Interviewer: The target is a bacterial DUF7674 domain-containing protein: MILKHQVMEMLLNACPSFKEPWKEYFDYSYQPGEEQLLYVDLGEFAVHLVNLYKGKSLAEFPDVFEVIERLHIDGDDFVKEAATIGLLEGIQNVAGNIDLNPEIFHEYLKPESKKWWDRLIDFWSGRSPSV

The starting binder is a nanobody: QVQLQESGGGLVQPGGSLRLSCAASGFTVSEAIMSWVRQAPGEGREWVSSITGPFERTYYADSVKGRFTIARDNVKNTLYLLMDSLKSDDTAVYYCARFEIRSPDGARIYWGQGTQVTVSS

The two are predicted to dock like this:
């Protein structure tokens, strides 16, 4: 079971290039003892991941997307939701904001994370959400 | 446990304005898809608006675009619906909702109790 406080450590281990941007972000965003805002943290990671793609620096992608898959399978309920709404949706939004087709990330997704990626795309595809 | 409590409904004249509030507890509003859904007497539920994620992307039904604004205050953990240019067609019970997209049957929805909005001359 992957818990909230483990998520960023796992992503940093898979994505060493994020270590310096993470340190800068963390030092500006948190004081000692402050509660973690995982969704905001994942937003910063989403930006980094899109920047790696733009810079053609894809060597870390296999490990990163395996961690993303693990979060969707082995995360607790909070982590699973954050992995989908915080991270996957974050990647889609960051890519869209710079006119990058988010579907370019589809080939790197593993089965469970790919399912939720597609569900997000369908949910916002211009149809009203079912209520 | 997830709890949602709406307030701010009431009786208003056509062309008027109203602000609905939804106090949330048991989760953080910036870590969810938050929505407003309405139900007019004798009608099905109609999705009105949503706000999502850390990037605050907003979505509106065509029937309310340009008249309604969804917002949230992360410090107060509160969702808002600012309604302008109200029409009789907007008369409904308005529900605050948390959408949990990871349900096998589509979005699982956690509902508040609702607040009545009545637009009448």
């Amino acid at each position: 079971m992957i818990l909230k406080h483990q998520v960023m450590e796992m992503l940093l281990n898979a994505c060493p290039s994020f270590k310096e941007p993470w340190k800068e972000y963390f030092d500006y965003s948190y004081q000692p003892g402050e509660e973690q805002l995982l969704y905001v943290d994942l937003g910063e990671f989403a930006v980094h991941l899109v920047n790696l793609y733009k810079g053609k620096s894809l060597a870390e992608f296999p490990d990163v997307f395996e961690v993303i898959e693990r979060l969707h399978i082995d995360g607790d309920d909070f982590v699973k939701e954050a992995a989908t709404i915080g991270l996957l949706e974050g990647i889609q939004n960051v890519a869209g904001n710079i006119d990058l087709n988010p579907e370019i990330f589809h080939e790197y997704l593993k089965p469970e994370s790919k399912k939720w990626w597609d569900r997000l795309i369908d949910f916002w595809s211009g149809r009203s959400p079912s209520v | 446990q997830v709890q949602l409590q709406e307030s701010g409904g009431g009786l208003v004249q056509p062309g008027g304005s109203l602000r609905l509030s939804c106090a949330a507890s048991g989760f953080t509003v910036s870590e969810a898809i938050m929505s407003w859904v309405r139900q007019a007497p004798g009608e099905g539920r109609e999705w009105v608006s949503s706000i999502t994620g850390p990037f605050e992307r907003t979505y509106y039904a065509d029937s309310v675009k340009g008249r309604f604004t969804i917002a949230r205050d992360n410090v107060k953990n509160t969702l808002y619906l600012l309604m302008d240019s109200l029409k009789s067609d907007d008369t409904a019970v308005y529900y605050c909702a948390r959408f949990e997209i990871r349900s096998p049957d589509g979005a699982r929805i956690y509902w508040g109790q609702g607040t009545q909005v009545t637009v009448s001359s």

Where do they meet?

Designer: All structures and outcomes here are computed rather than measured, so real binding may differ. Numbering is sequential along each chain. The binder's CDR loops cover a helical surface bearing target Tyr39, Ile85, Phe123 and Trp124, along with acidic Glu81 and Glu89. Its framework meets the target's tail, Ser128 to Val131.

Interviewer: The first round is T28R+T58R+S103A. Neither threonine has a steady contact, and Ser103 grazes target Trp116 and Arg119. What happens?

Designer: The variant ranks higher and becomes the parent, the design later mutations build on. Arg28 forms a salt bridge with target Glu35, despite nearby target Lys4, and binder Arg98 gains one with target Glu81. Arg58 and Ala103 touch little or nothing. The charge pairs may explain the gain, but this round isolates no mutation.

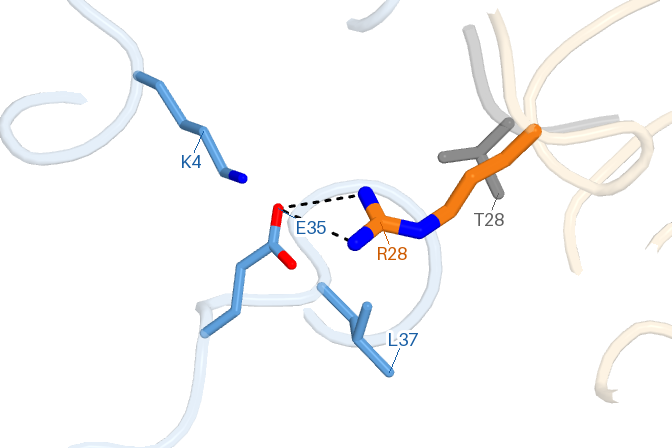
T28R near target Lys4, Glu35 and Leu37, with the old side chain gray, the new one orange and target residues blue. These views use one predicted model apiece and draw its polar contacts as dashes; only those that persist from model to model count as bonds in the text.

Interviewer: What about R98E, at the CDR3 arginine paired with target Glu81?

Designer: It ranks far lower, with no reliable placement on the target. Turning an attractive pair into two neighbouring negative charges is the likely cause. Arg98 stays.

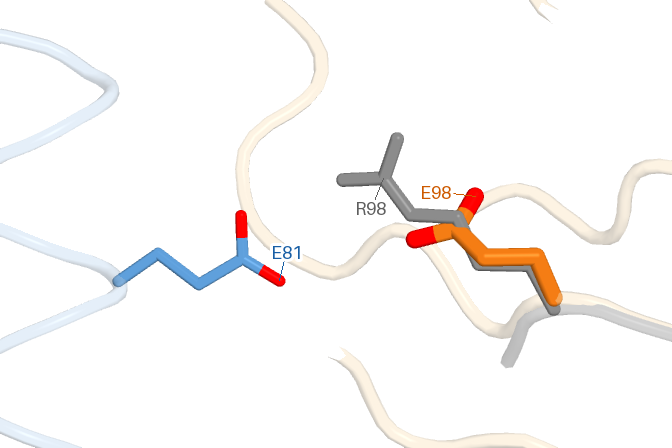
R98E laid onto the parent's pose, beside target Glu81.

Interviewer: Next is R28T+I101L+R102G. Arg28 pairs with target Glu35. In CDR3, Ile101 rests against target Ile85, Arg119, Leu120 and Phe123, while Arg102 lies along target Lys80, Glu81 and Trp116 and hydrogen-bonds to Thr84.

Designer: The combination is predicted to be severely damaging and is dropped. No dependable pose emerges. Losing a salt bridge, reshaping a hydrophobic contact and removing a long side chain could each contribute.

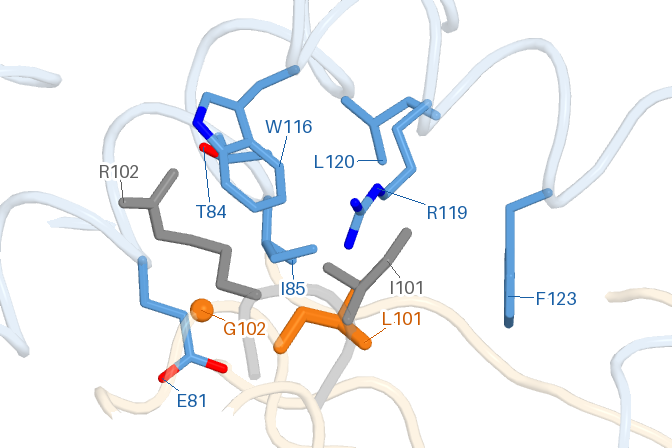
I101L+R102G laid onto the parent's pose, among target Glu81, Thr84, Ile85, Trp116 and Phe123.

Interviewer: And S30L+S50T+Y59F? Ser30 in CDR1 brushes target Tyr39, while Ser50 and Tyr59 in CDR2 lean on target Trp124.

Designer: This ranks far below the parent, which stays. The pose is too uncertain to read contacts from. Extra bulk at binder positions 30 or 50 might crowd the target's rings, or the lost tyrosine hydroxyl might matter.

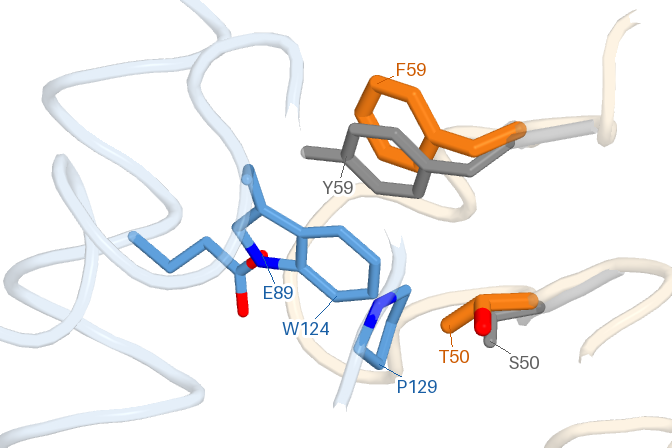
S50T+Y59F laid onto the parent's pose, near target Glu89, Trp124 and Pro129.

Interviewer: What does R28T do alone, replacing the CDR1 partner of target Glu35?

Designer: Predicted affinity falls sharply, and the binder has no settled placement. Threonine is short and uncharged, so the missing salt bridge is probably responsible. Arg28 is kept. This mutation could also account for the earlier result with I101L+R102G, leaving their own effects unknown.

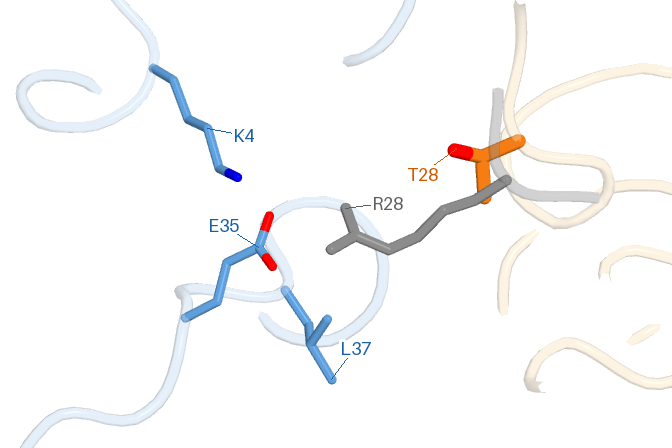
R28T beside target Lys4, Glu35 and Leu37.

Interviewer: How does Y59R fare, given that the tyrosine rests on target Trp124?

Designer: The modelled interface improves, making this the parent. Arg59 keeps the tryptophan contact and hydrogen-bonds to the backbone of target Trp124 and Gly126. Binder Arg57 also settles against that tryptophan. A helix end exposes carbonyl oxygens, which probably suit arginine's long reach and hydrogen-bond donors.

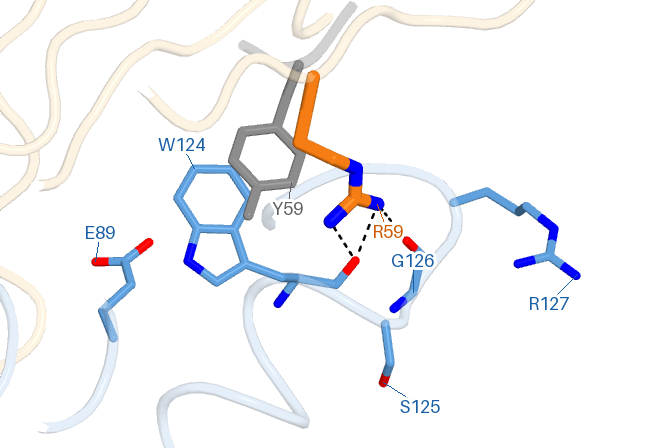
Y59R with target Glu89 and Trp124 through Arg127.

Interviewer: P54G changes a CDR2 proline in slight contact with target Tyr39, Ile85 and Gly86. What follows?

Designer: It is predicted to be advantageous and is carried forward. Gly54 has no steady contact, but binder Arg59 trades its backbone bond with target Trp124 for bonds with Phe123 and Arg127. Removing proline's rigid ring may let the loop settle more comfortably.

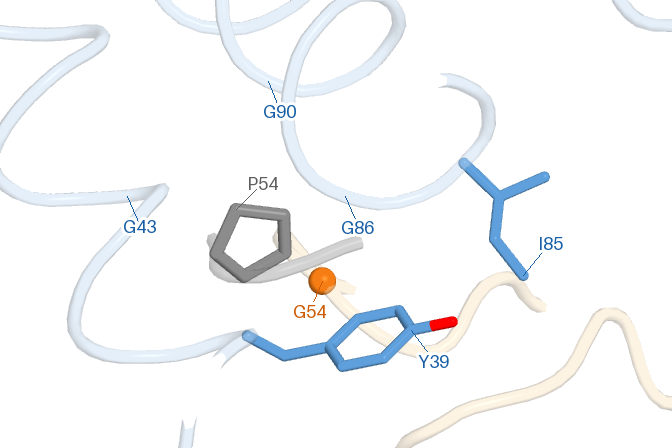
P54G near target Tyr39, Gly43, Ile85, Gly86 and Gly90.

Interviewer: Then F99I, where the CDR3 ring touches target Phe123, Pro129 and Val131?

Designer: It ranks lower, so Phe99 stays. Ile99 reaches only target Phe123. Binder Val37 also loses target Val131, and binder Arg59 gives up some backbone bonds. The smaller, branched side chain seems unable to span helix and tail.

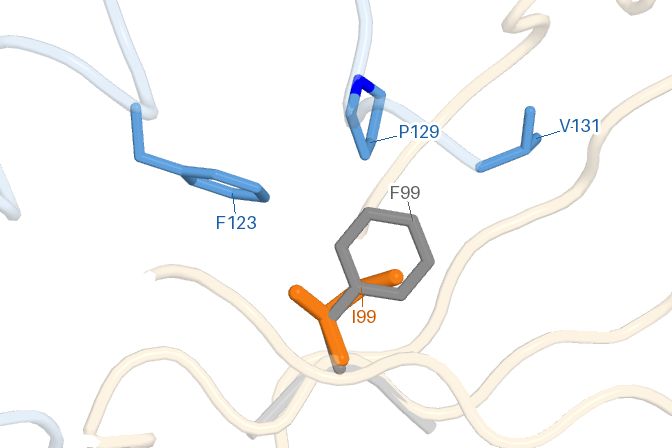
F99I with target Phe123, Pro129 and Val131.

Interviewer: What about S30Y, at the serine that grazes target Tyr39?

Designer: Predicted affinity falls steeply, and Ser30 is retained. Tyr30 does lie against target Tyr39, and binder Arg28 is no longer close to the like charge of target Lys4. Neither change explains the loss, a reminder that added contact need not improve a design.

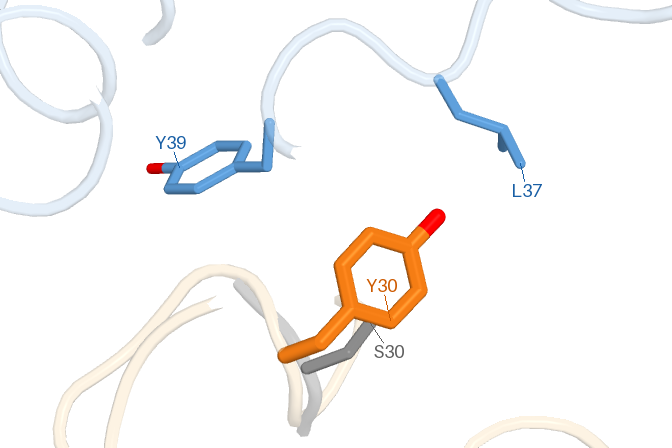
S30Y beside target Leu37 and Tyr39.

Interviewer: T52S alters a CDR2 threonine that hydrogen-bonds to target Glu89 and touches Trp124. How does it compare?

Designer: It ranks higher and becomes the parent. Ser52 keeps the tryptophan contact but releases target Glu89, which now forms a salt bridge with binder Arg57. Binder Phe99 loses target Pro129. Removing a methyl group may allow a rearrangement that favors the charge pair.

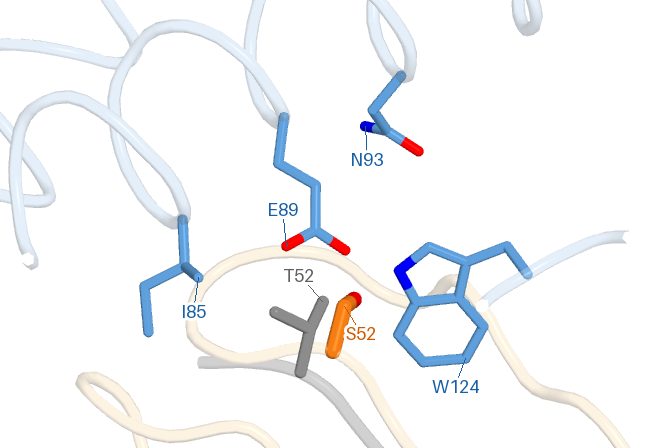
T52S among target Ile85, Glu89, Asn93 and Trp124.

Interviewer: And F99L, with the ring now against target Phe123 and Val131?

Designer: The modelled interface deteriorates, so the parent stands. Leu99 holds target Phe123 but misses Val131, as isoleucine does. Hydrophobicity alone appears insufficient without the ring's reach.

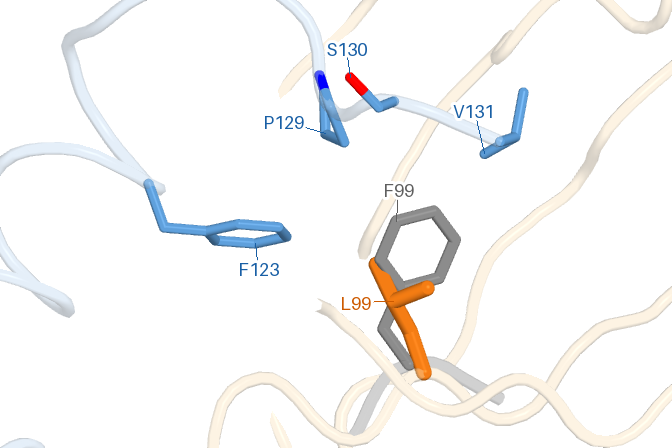
F99L with target Phe123 and Pro129 through Val131.

Interviewer: R28K replaces the arginine that pairs with target Glu35 and now also rests on Leu37. The result?

Designer: It is predicted to be tolerated, ranking about level, and the parent keeps Arg28. Lys28 preserves the salt bridge without the leucine contact, while the backbone of binder Glu31 gains a hydrogen bond to target Tyr39. Set beside threonine, this suggests that a long, positive side chain is what counts.

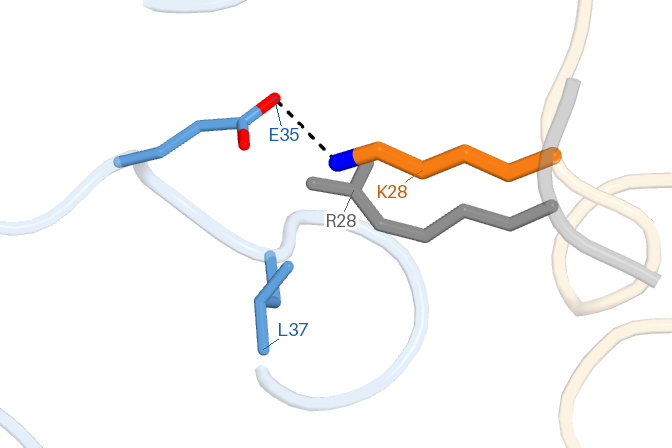
R28K beside target Glu35 and Leu37.

Interviewer: What of A103G in CDR3, where the alanine's backbone now hydrogen-bonds to target Arg119?

Designer: Predicted affinity falls, and Ala103 stays. Gly103 loses that bond and only skims target Asp77. Binder Ile101 gains contacts, but framework Val37, Arg45 and Trp47 lose some with the target's tail. Glycine's flexibility may let the loop shift and tilt the binder.

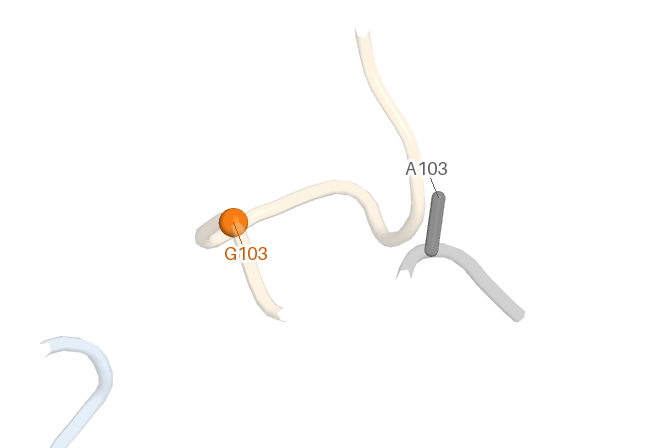
A103G, with the parent laid onto the variant's pose.

Interviewer: Next is F55D+R57S+R58M in CDR2. Phe55 covers target Gly86, Glu89, Gly90 and Asn93. Arg57 engages target Glu89, Gln92 and Trp124, and Arg58 just brushes that tryptophan.

Designer: The variant ranks far lower and is set aside. Asp55 touches target Gly90 and hydrogen-bonds to Asn93, which binder Ser57 also meets. Met58 has no steady partner. Binder Arg59 takes over target Glu89, while binder Ser50 and Ser52 lose aromatic contacts. Glycines leave a flat patch on a helix that plausibly suits a ring better than a charge, though no mutation can be blamed individually.

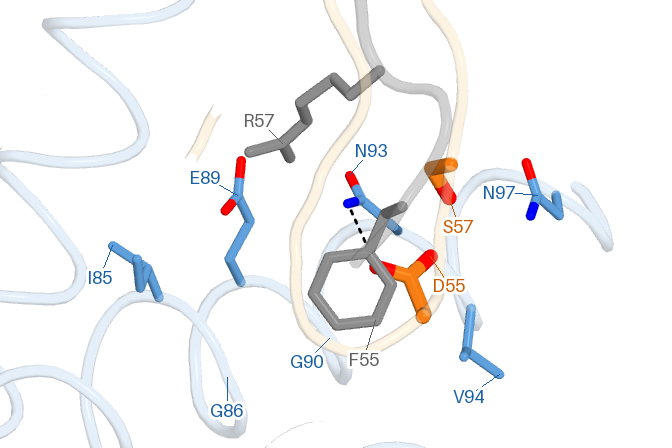
F55D+R57S near target Gly86, Glu89, Gly90 and Asn93.

Interviewer: How about S30K+F55H+R57S, changing that same ring and arginine, plus the serine by target Tyr39?

Designer: It is predicted to be strongly damaging, leaving the parent unchanged. Lys30 grazes target Val40, His55 retains only target Gly90, and Ser57 hydrogen-bonds to target Asn93. This round and the previous one both remove the binder's Phe55 ring and Arg57 salt bridge, so either loss could matter, as could Lys30 here.

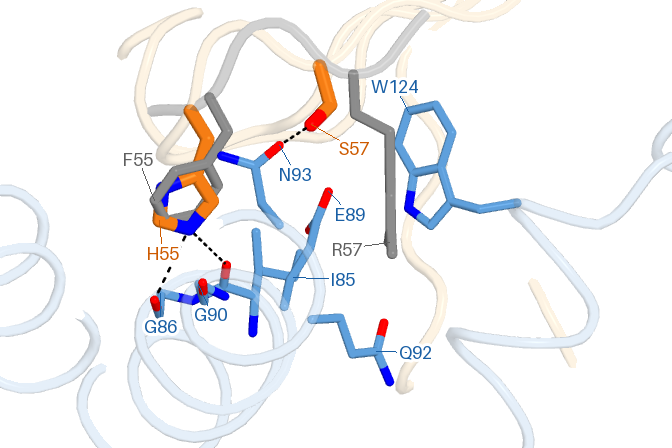
F55H+R57S near target Glu89, Gly90, Gln92, Asn93 and Trp124.

Interviewer: And E31V+I51V+R59L? Glu31 lies against target Tyr39, Ile51 scarcely reaches target Trp124, and Arg59 rests on that ring while bonding to the backbone around it.

Designer: It ranks far lower, has no trustworthy pose, and is dropped. Leucine's side chain cannot donate arginine's hydrogen bonds, a plausible cause, but the other mutations may share the responsibility.

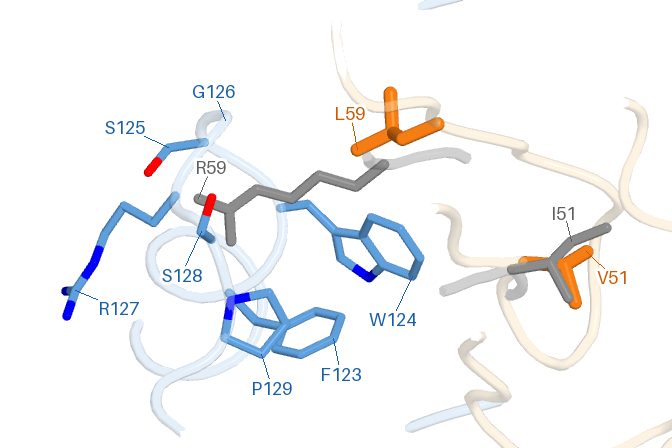
I51V+R59L laid onto the parent's pose, beside target Phe123 through Pro129.

Interviewer: What does R59Y do alone, where arginine bonds to the backbone of target Phe123, Gly126 and Arg127?

Designer: The modelled interface deteriorates, so Arg59 remains. Tyr59 touches target Trp124 and hydrogen-bonds to Asn93, but those backbone bonds vanish. Binder residues 52 to 54 gain hydrogen bonds, while the framework loses some tail contacts. The new bonds apparently cannot replace arginine's hold on the helix end.

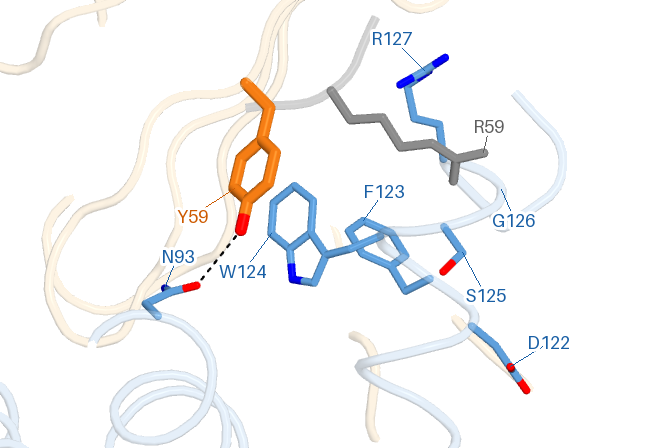
R59Y with target Asn93 and Asp122 through Arg127.

Interviewer: Which design ranks highest overall?

Designer: The one carrying T28R+T52S+P54G+T58R+Y59R+S103A. It ranks far above the start, with a confidently predicted interface: QVQLQESGGGLVQPGGSLRLSCAASGFRVSEAIMSWVRQAPGEGREWVSSISGGFERRRYADSVKGRFTIARDNVKNTLYLLMDSLKSDDTAVYYCARFEIRAPDGARIYWGQGTQVTVSS

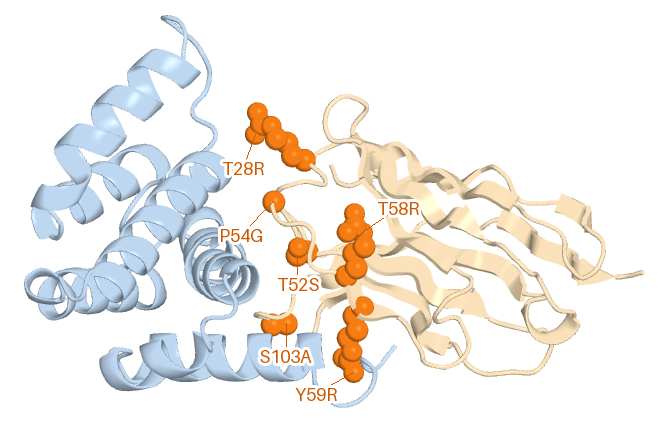
The whole final complex, with the target pale blue, the binder pale orange and side chains that differ from the start as orange spheres.

Interviewer: So what does this target want from a binder?

Designer: The predictions favor a hydrophobic centre bordered by positive side chains. Binder Ile33 and Ile101 cover target Ile85 and Phe123, though neither is varied alone. At binder position 99, phenylalanine links target Phe123 to the tail better than leucine or isoleucine.

Around that centre, they favor arginine or lysine at binder position 28 for target Glu35, Arg98 for target Glu81, and Arg59 for the backbone near target Trp124. Binder Phe55 over the glycine patch and Arg57 beside target Glu89 also look valuable, on evidence from combined mutations only.

Small residues depend on location: the binder ranks higher with Ser52 and Gly54, yet alanine beats glycine at 103. The predictions argue against an acid at binder position 98, a short neutral residue at 28, and bulk at 30, where tyrosine alone is enough to lower the ranking sharply.